Researcher: The target is a transcription elongation factor GreA/GreB C-terminal domain-containing protein from Asticcacaulis.

Target sequence: MTYLNTRPGRSAPLPHILIGWDDFETLNRLADAATGDLELAAQYLRRELDRAAVVATMKLNPAVVRLGSVVSYAAGTGAQRTVQLVLPGEADISAGRISILTPVGAALIGLRAGQTITFTTAQGRQQSLEVFGVDQAPPAKA

Starting minibinder: NEREELEKRIIRLAEELFELMFKKLFPGEESEEVREKFRKKFYAWIDGRFKLQSEDEFEKFLRRKIKKYSQ

Predicted complex (target, then binder):
Amino acid sequence: MTYLNTRPGRSAPLPHILIGWDDFETLNRLADAATGDLELAAQYLRRELDRAAVVATMKLNPAVVRLGSVVSYAAGTGAQRTVQLVLPGEADISAGRISILTPVGAALIGLRAGQTITFTTAQGRQQSLEVFGVDQAPPAKA
Amino acid sequence: NEREELEKRIIRLAEELFELMFKKLFPGEESEEVREKFRKKFYAWIDGRFKLQSEDEFEKFLRRKIKKYSQ
Repeated sequence: MTYLNTRPGRSAPLPHILIGWDDFETLNRLADAATGDLELAAQYLRRELDRAAVVATMKLNPAVVRLGSVVSYAAGTGAQRTVQLVLPGEADISAGRISILTPVGAALIGLRAGQTITFTTAQGRQQSLEVFGVDQAPPAKA
Repeated sequence: NEREELEKRIIRLAEELFELMFKKLFPGEESEEVREKFRKKFYAWIDGRFKLQSEDEFEKFLRRKIKKYSQ
């Protein structure tokens, strides 16, 4: 290991993210419809969708976070948590389901285990988020 | 004029990107209904991006996407 005594920047370089076409279409539509309190998360989600590599949904690596994924992660120095990433109407914190239209939810999409991203919290502070595991849950029952 | 020529380039680039993405995401698809459903959603996305940027920035965005999907 050579010297790496560089002062950390404000954020790590953004990781490459992958999104399947069906999620890409759904999330763009969702972000475009968001208003009020959801607007900041929607703006962040739109930026992530713009930089994402879009692939055919059937070719998306199952280790990549997608709508419905069960994700183990930690933000900042916080404890590791496990949540399911869902649409806003399906969110239920007591059941461990978080909305894609939240700072954490929008930061998770398209990542895989081992990746880290810096995102801005609802209070305007920058925070890191590291993904430890991704499982693909069965589709939610109607 | 120069503005009209820029606008014509943008239209052409958007159609080129449409064809590249459709071919990649729906290989071998011949249904005009499927194609036009994708076109509607594609242009909703593109129009949303056009409104967020200058025309010069939007042209660069389209060229970057075309390069990505030309592989």

Modeller: All the structures and shifts in binding discussed here come from computation, not from measurement.

Researcher: The first mutant combines R9->I in the binder's first helix with R49->K in its second. What happens?

Modeller: The pair is predicted to be tolerated, with binding about the same, so the starting design remains our baseline. Position 9 loses its positive charge, while position 49 keeps one. Neither design has a reliable placement on the target, so there are no contacts to compare.

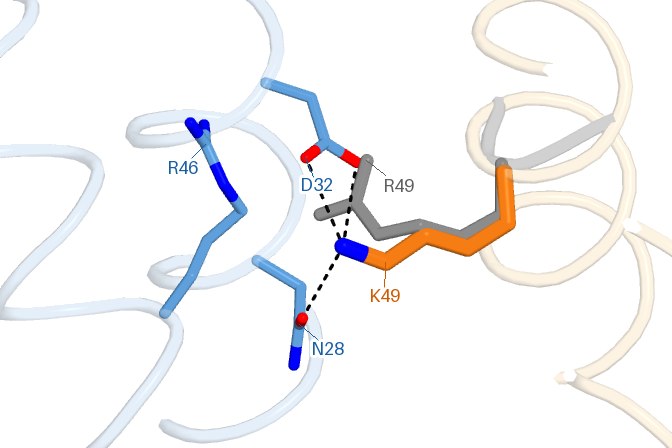
R49->K near target N28, D32 and R46, with the old binder laid onto the new pose; the old side chain is gray, the new orange and the target's residues blue. In every panel, a dashed line is a polar contact in that particular model; some don't hold up in repeat predictions, and the text doesn't count them.

Researcher: What about R49->F alone?

Modeller: That is a poorer predicted binder. An aromatic ring replaces a flexible, charged side chain, but without a trustworthy pose the cause is unclear.

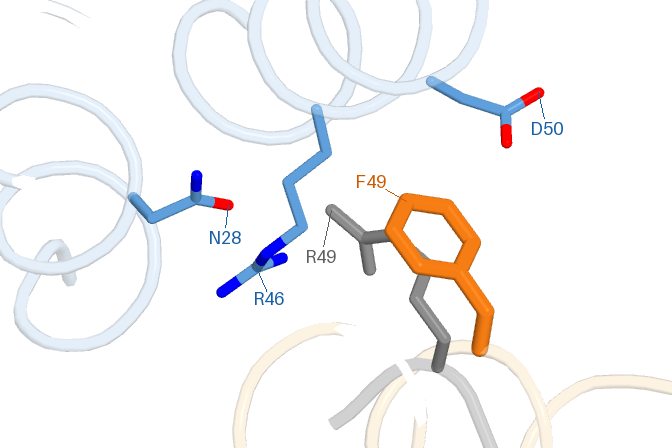
R49->F beside target N28, R46 and D50.

Researcher: And L25->K, in the first helix?

Modeller: It is predicted to diminish binding. A hydrophobic side chain becomes positively charged, and the binder's placement stays uncertain.

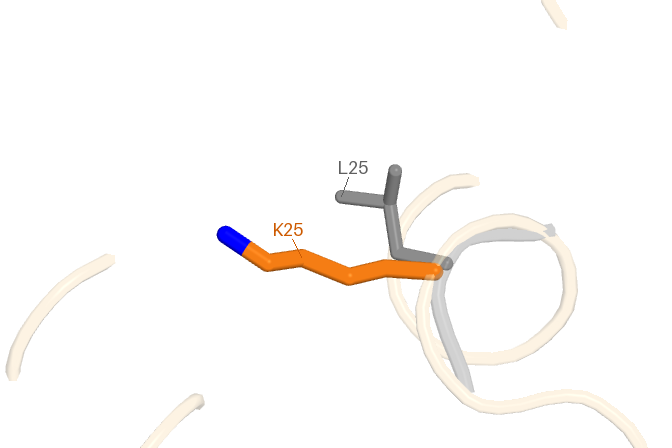
L25->K, with the old binder laid onto the new pose and no target residue near enough to draw.

Researcher: What does K65->E do in the third helix?

Modeller: The charge reversal is predicted to be damaging. A positive charge may be useful here, though neither model reliably identifies a partner for it.

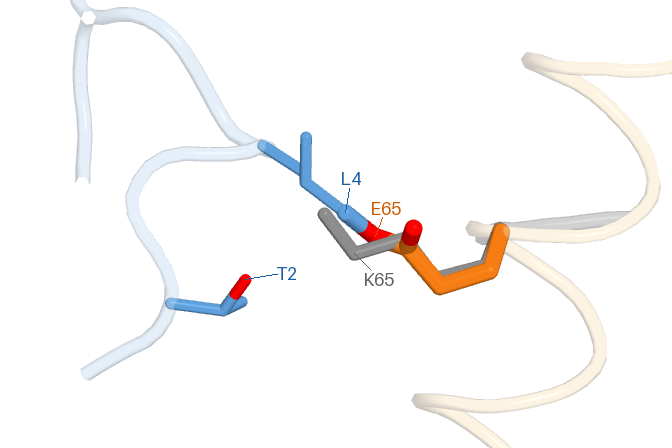
K65->E with target T2 and L4, the old binder superimposed on the new pose.

Researcher: How does L25->R fare?

Modeller: It makes a poorer predicted binder, again with no dependable pose. Arginine can form more hydrogen bonds than lysine, yet neither matches leucine here.

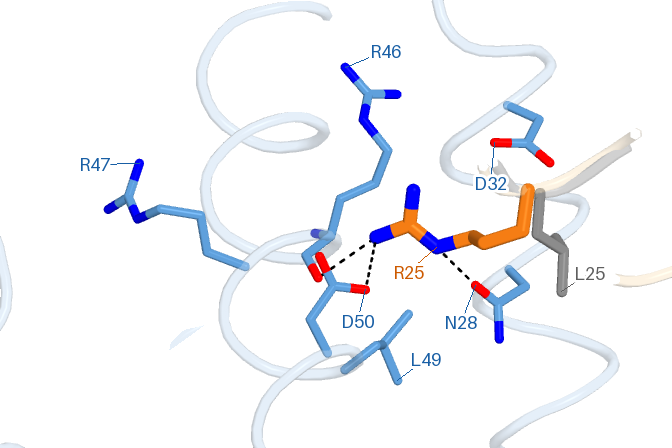
L25->R with target N28, D32, R46 and D50, the old binder superimposed on the new pose.

Researcher: What about W45->T, in the second helix?

Modeller: Predicted binding diminishes. Small, polar threonine offers much less hydrophobic surface than tryptophan, which may matter, although I cannot point to a lost contact.

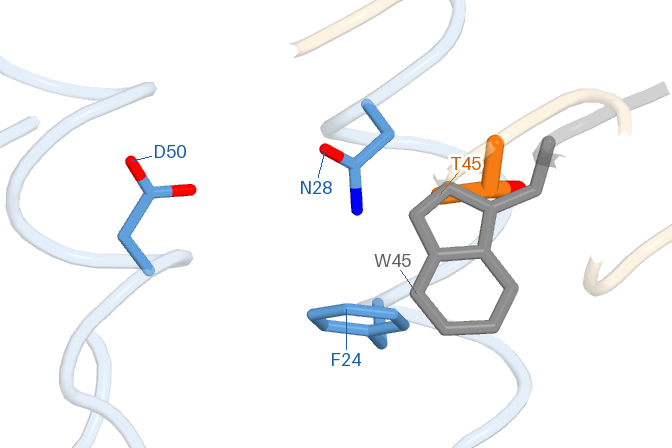
W45->T beside target F24, N28 and D50.

Researcher: And a negative charge, with L25->E?

Modeller: That is predicted to be damaging too. The pose is unresolved, but losses with either charge suggest that position 25 prefers a nonpolar side chain.

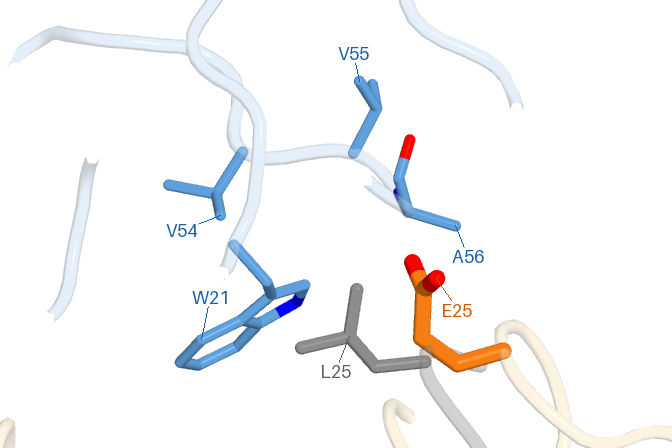
L25->E among target W21, V54, V55 and A56.

Researcher: Suppose F38->V in the second helix comes with K68->R in the third?

Modeller: Together they are predicted to diminish binding. One removes an aromatic ring and the other reshapes a positive side chain. With no credible pose, I cannot separate their effects.

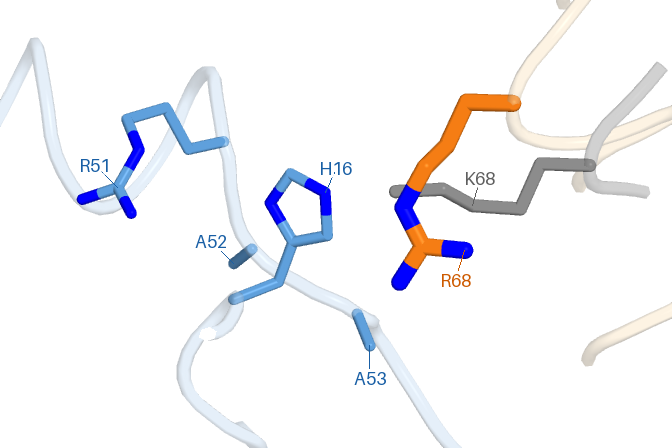
K68->R near target H16, R51, A52 and A53.

Researcher: What comes of Y69->K, near the end of the third helix?

Modeller: A poorer predicted binder. It trades an aromatic ring for a charged chain, but the models are too uncertain to explain the loss.

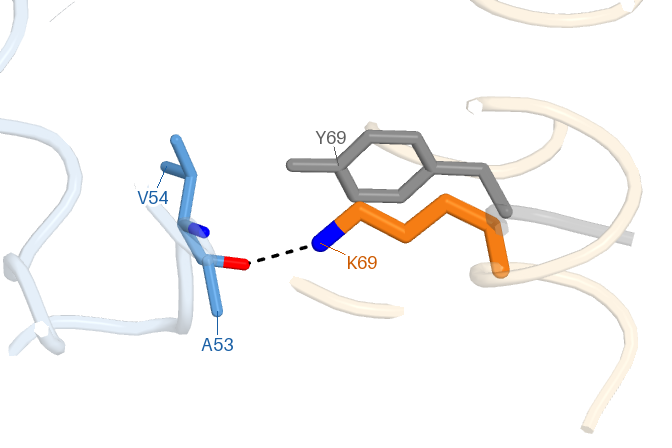
Y69->K beside target A53 and V54.

Researcher: How about L25->F?

Modeller: This is also predicted to diminish binding, still without a settled pose. Phenylalanine is nonpolar, so size or shape probably matters at position 25 as well.

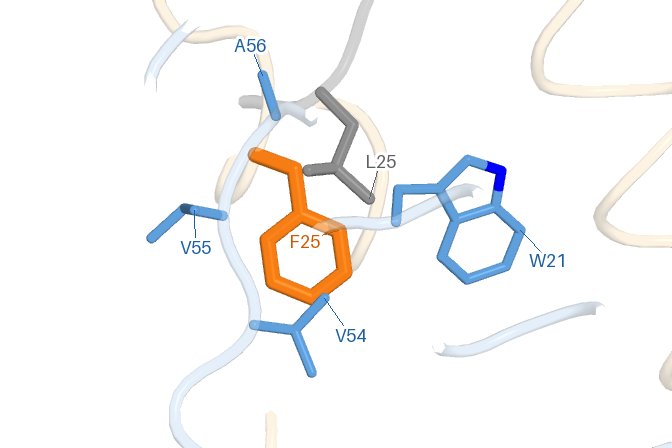
L25->F among target W21, V54, V55 and A56.

Researcher: And R49->V together with the third-helix change F61->V?

Modeller: The combination is predicted to be damaging, and the baseline is still the starting design. Both side chains shrink to valine, which suits helices relatively poorly, but no reliable contacts show which change is responsible.

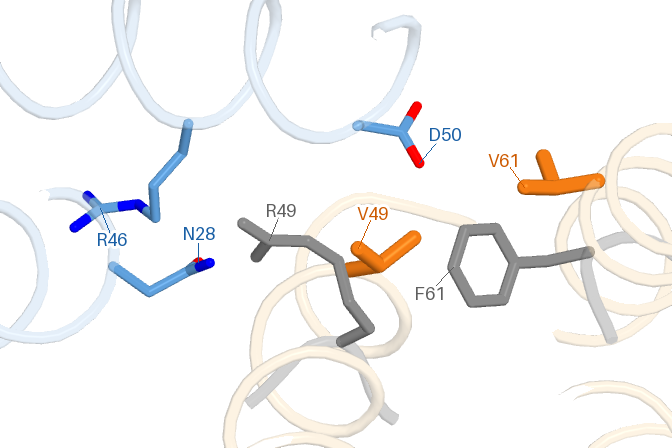
R49->V and F61->V with target N28, R46 and D50.

Researcher: What does F26->Y do, in the loop after the first helix?

Modeller: It is predicted to boost binding greatly, and this mutant becomes the baseline. The binder now takes a well-defined pose, with Y26 resting against target A56. Tyrosine keeps the ring and adds a hydroxyl, which might suit a partly exposed site. No hydrogen bond from it to the target appears, so the contact does not fully explain so large a gain.

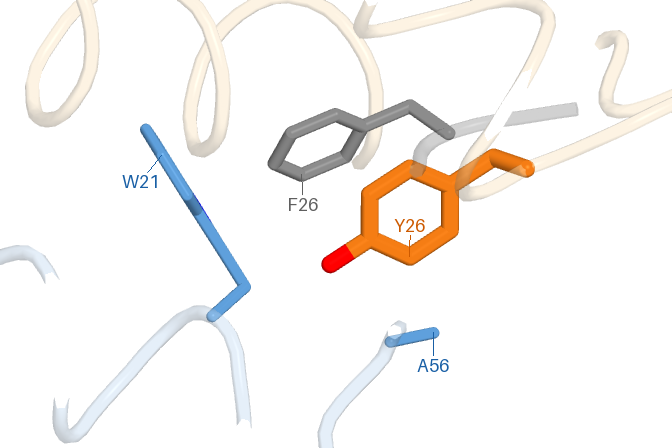
F26->Y with target W21 and A56.

Researcher: With Y26 in place, what about R49->W?

Modeller: It is a far poorer predicted binder. In the baseline, R49 hydrogen-bonds to target N28 and forms a salt bridge with target D50, while lying against target R46 despite their like charges. Tryptophan cannot supply that salt bridge, and the mutant loses its defined pose. This polar patch seems to suit arginine's reach and charge.

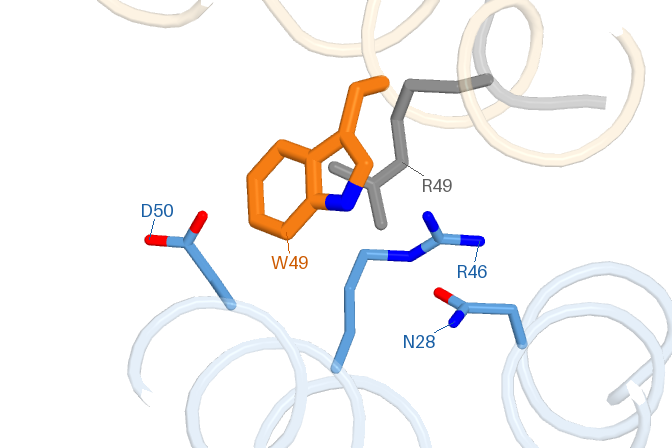
R49->W beside target N28, R46 and D50.

Researcher: And M21->Q, in the first helix?

Modeller: That is predicted to be severely damaging. Binder M21 sits against target W21, whereas the glutamine mutant has no reliable placement. A polar amide may be a poor neighbour for that ring, or may disturb the binder's own packing.

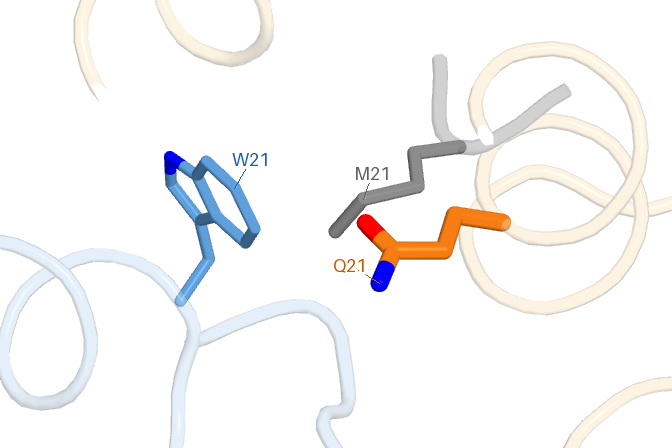
Binder change M21->Q beside target W21.

Researcher: What happens with Q53->M, in the loop after the second helix?

Modeller: It is predicted to be advantageous, and it joins Y26 in the baseline. Neither residue keeps a consistent contact with the target, so the effect is probably indirect. Binder R49 gains packing against target D50, binder L52 meets target R46, and binder K68 hydrogen-bonds to the backbone of target R51. Meanwhile, binder M21 and F42 lose contact with target W21, and binder K41 loses its salt bridge to target D22. The binder may be seated a little differently.

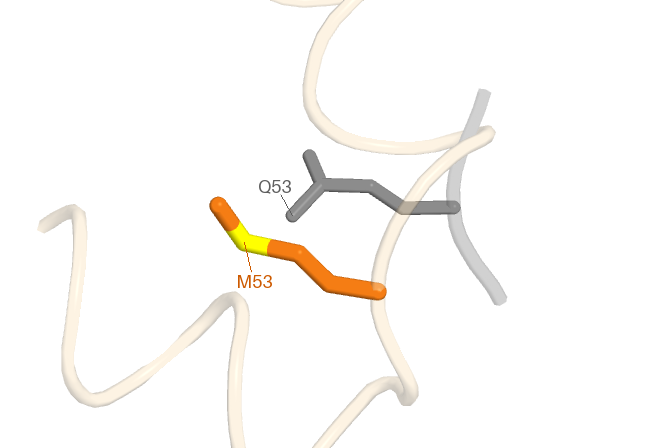
Q53->M, with no target residue near enough to draw.

Researcher: What about F38->W with K41->H, both in the second helix?

Modeller: They are predicted to diminish binding sharply. In the baseline, both residues touch target W21, and K41 also lies along target E25. The mutant has no dependable pose. A larger ring could crowd the site, and histidine lacks lysine's reach and most of its charge, but either change could be responsible.

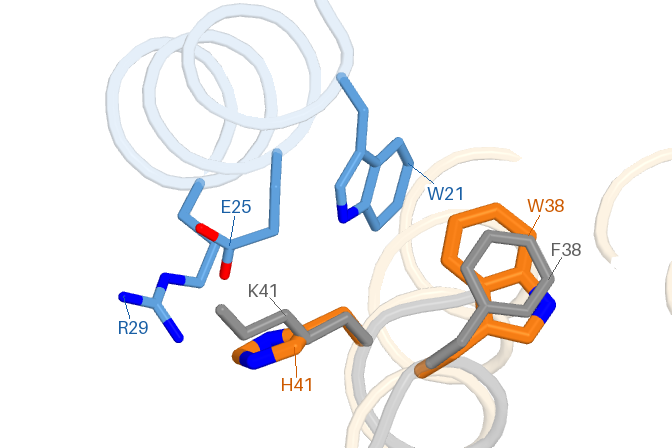
F38->W and K41->H with target W21, E25 and R29.

Researcher: And R49->L with F61->M?

Modeller: The result is a much poorer predicted binder, with its placement uncertain. Baseline R49 forms salt bridges with target D32 and D50 and a hydrogen bond with target N28, none of which leucine's side chain can make. Binder F61 only grazes target D50. I suspect the loss of arginine, given the other changes at position 49, though this pair does not isolate it.

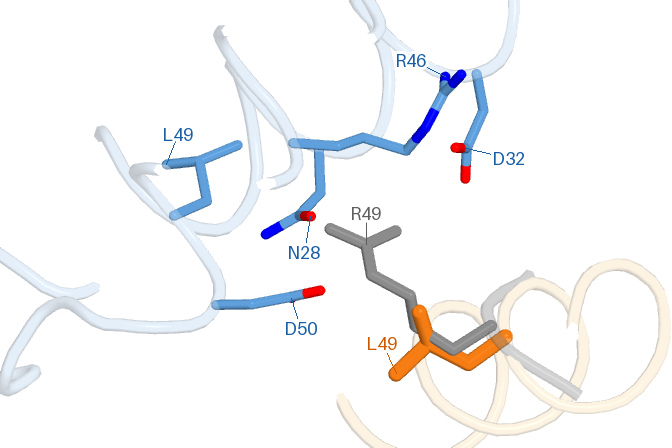
R49->L with target N28, D32, R46 and D50, the mutant laid onto the earlier design's pose.

Researcher: How does L25->I with W45->I turn out?

Modeller: It is a better predicted binder, and both changes enter the baseline. I25 keeps leucine's contacts with target W21, V54, V55 and A56. Binder W45 touched target F24 and N28, while I45 touches those plus target W21 and E25. The smaller hydrophobic side chain may let the helix settle closer, but neither change can take the credit alone.

Elsewhere, binder Y26 picks up contact with target A56, binder F42 returns to target W21, and binder K41 regains its salt bridge to target D22. In exchange, binder R49 loses its packing against target D50, and binder K68 and Y69 lose hydrogen bonds to the target backbone at R51 and V54, respectively.

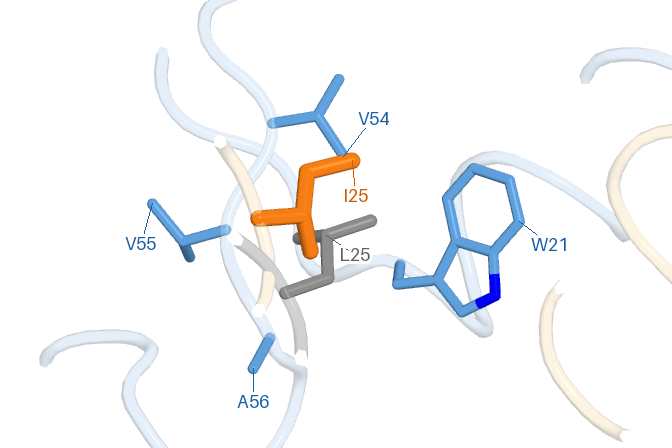
L25->I among target W21, V54, V55 and A56.

Researcher: What about L52->E in the second helix with K65->T in the third?

Modeller: That pair is predicted to be highly damaging, and no clear pose remains. Baseline L52 rests against target D32 and R46, while binder K65 engages target D50 through a salt bridge and a hydrogen bond to its backbone. Glutamate could be repelled by target D32, and threonine is short and uncharged. Either or both may explain the loss.

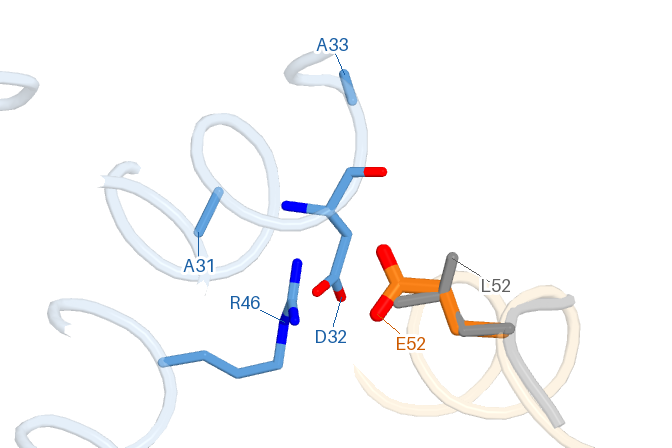
L52->E with target A31, D32, A33 and R46, the mutant laid onto the earlier design's pose.

Researcher: Which design is best overall?

Modeller: The one carrying L25->I, F26->Y, W45->I and Q53->M. It is a far better predicted binder than the start, with a confidently modelled interface.

Final sequence: NEREELEKRIIRLAEELFELMFKKIYPGEESEEVREKFRKKFYAIIDGRFKLMSEDEFEKFLRRKIKKYSQ

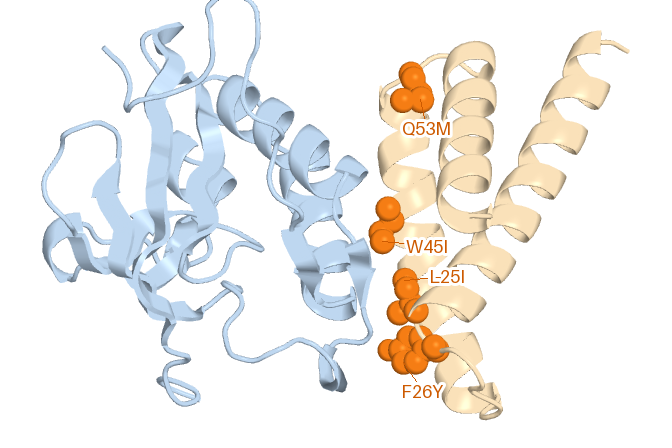
The final complex, with the target pale blue, the binder pale orange and side chains that differ from the start as orange spheres.

Researcher: So what does this target want from a binder?

Modeller: The predictions favor hydrophobic packing around target W21, supplied by binder I25, F38, F42 and I45. Position 25 suits a branched aliphatic side chain, which also covers target V54 to A56, and position 26 prefers tyrosine to phenylalanine. Methionine at binder position 53 appears to help indirectly.

They also favor long, positive side chains facing the target's acidic residues: binder K41 for target D22, binder R49 for target D32 and D50, and binder K65 for target D50. Binder L52 adds packing against target D32 and R46, and binder K68 hydrogen-bonds to the target backbone at D50 and A52.

They disfavor a charge or phenylalanine at binder position 25, glutamine at 21, threonine at 45, aromatic rings at 49, glutamate at 65 and lysine at 69. Replacing binder F38, K41 or L52 also looks risky, although that evidence comes only from paired changes.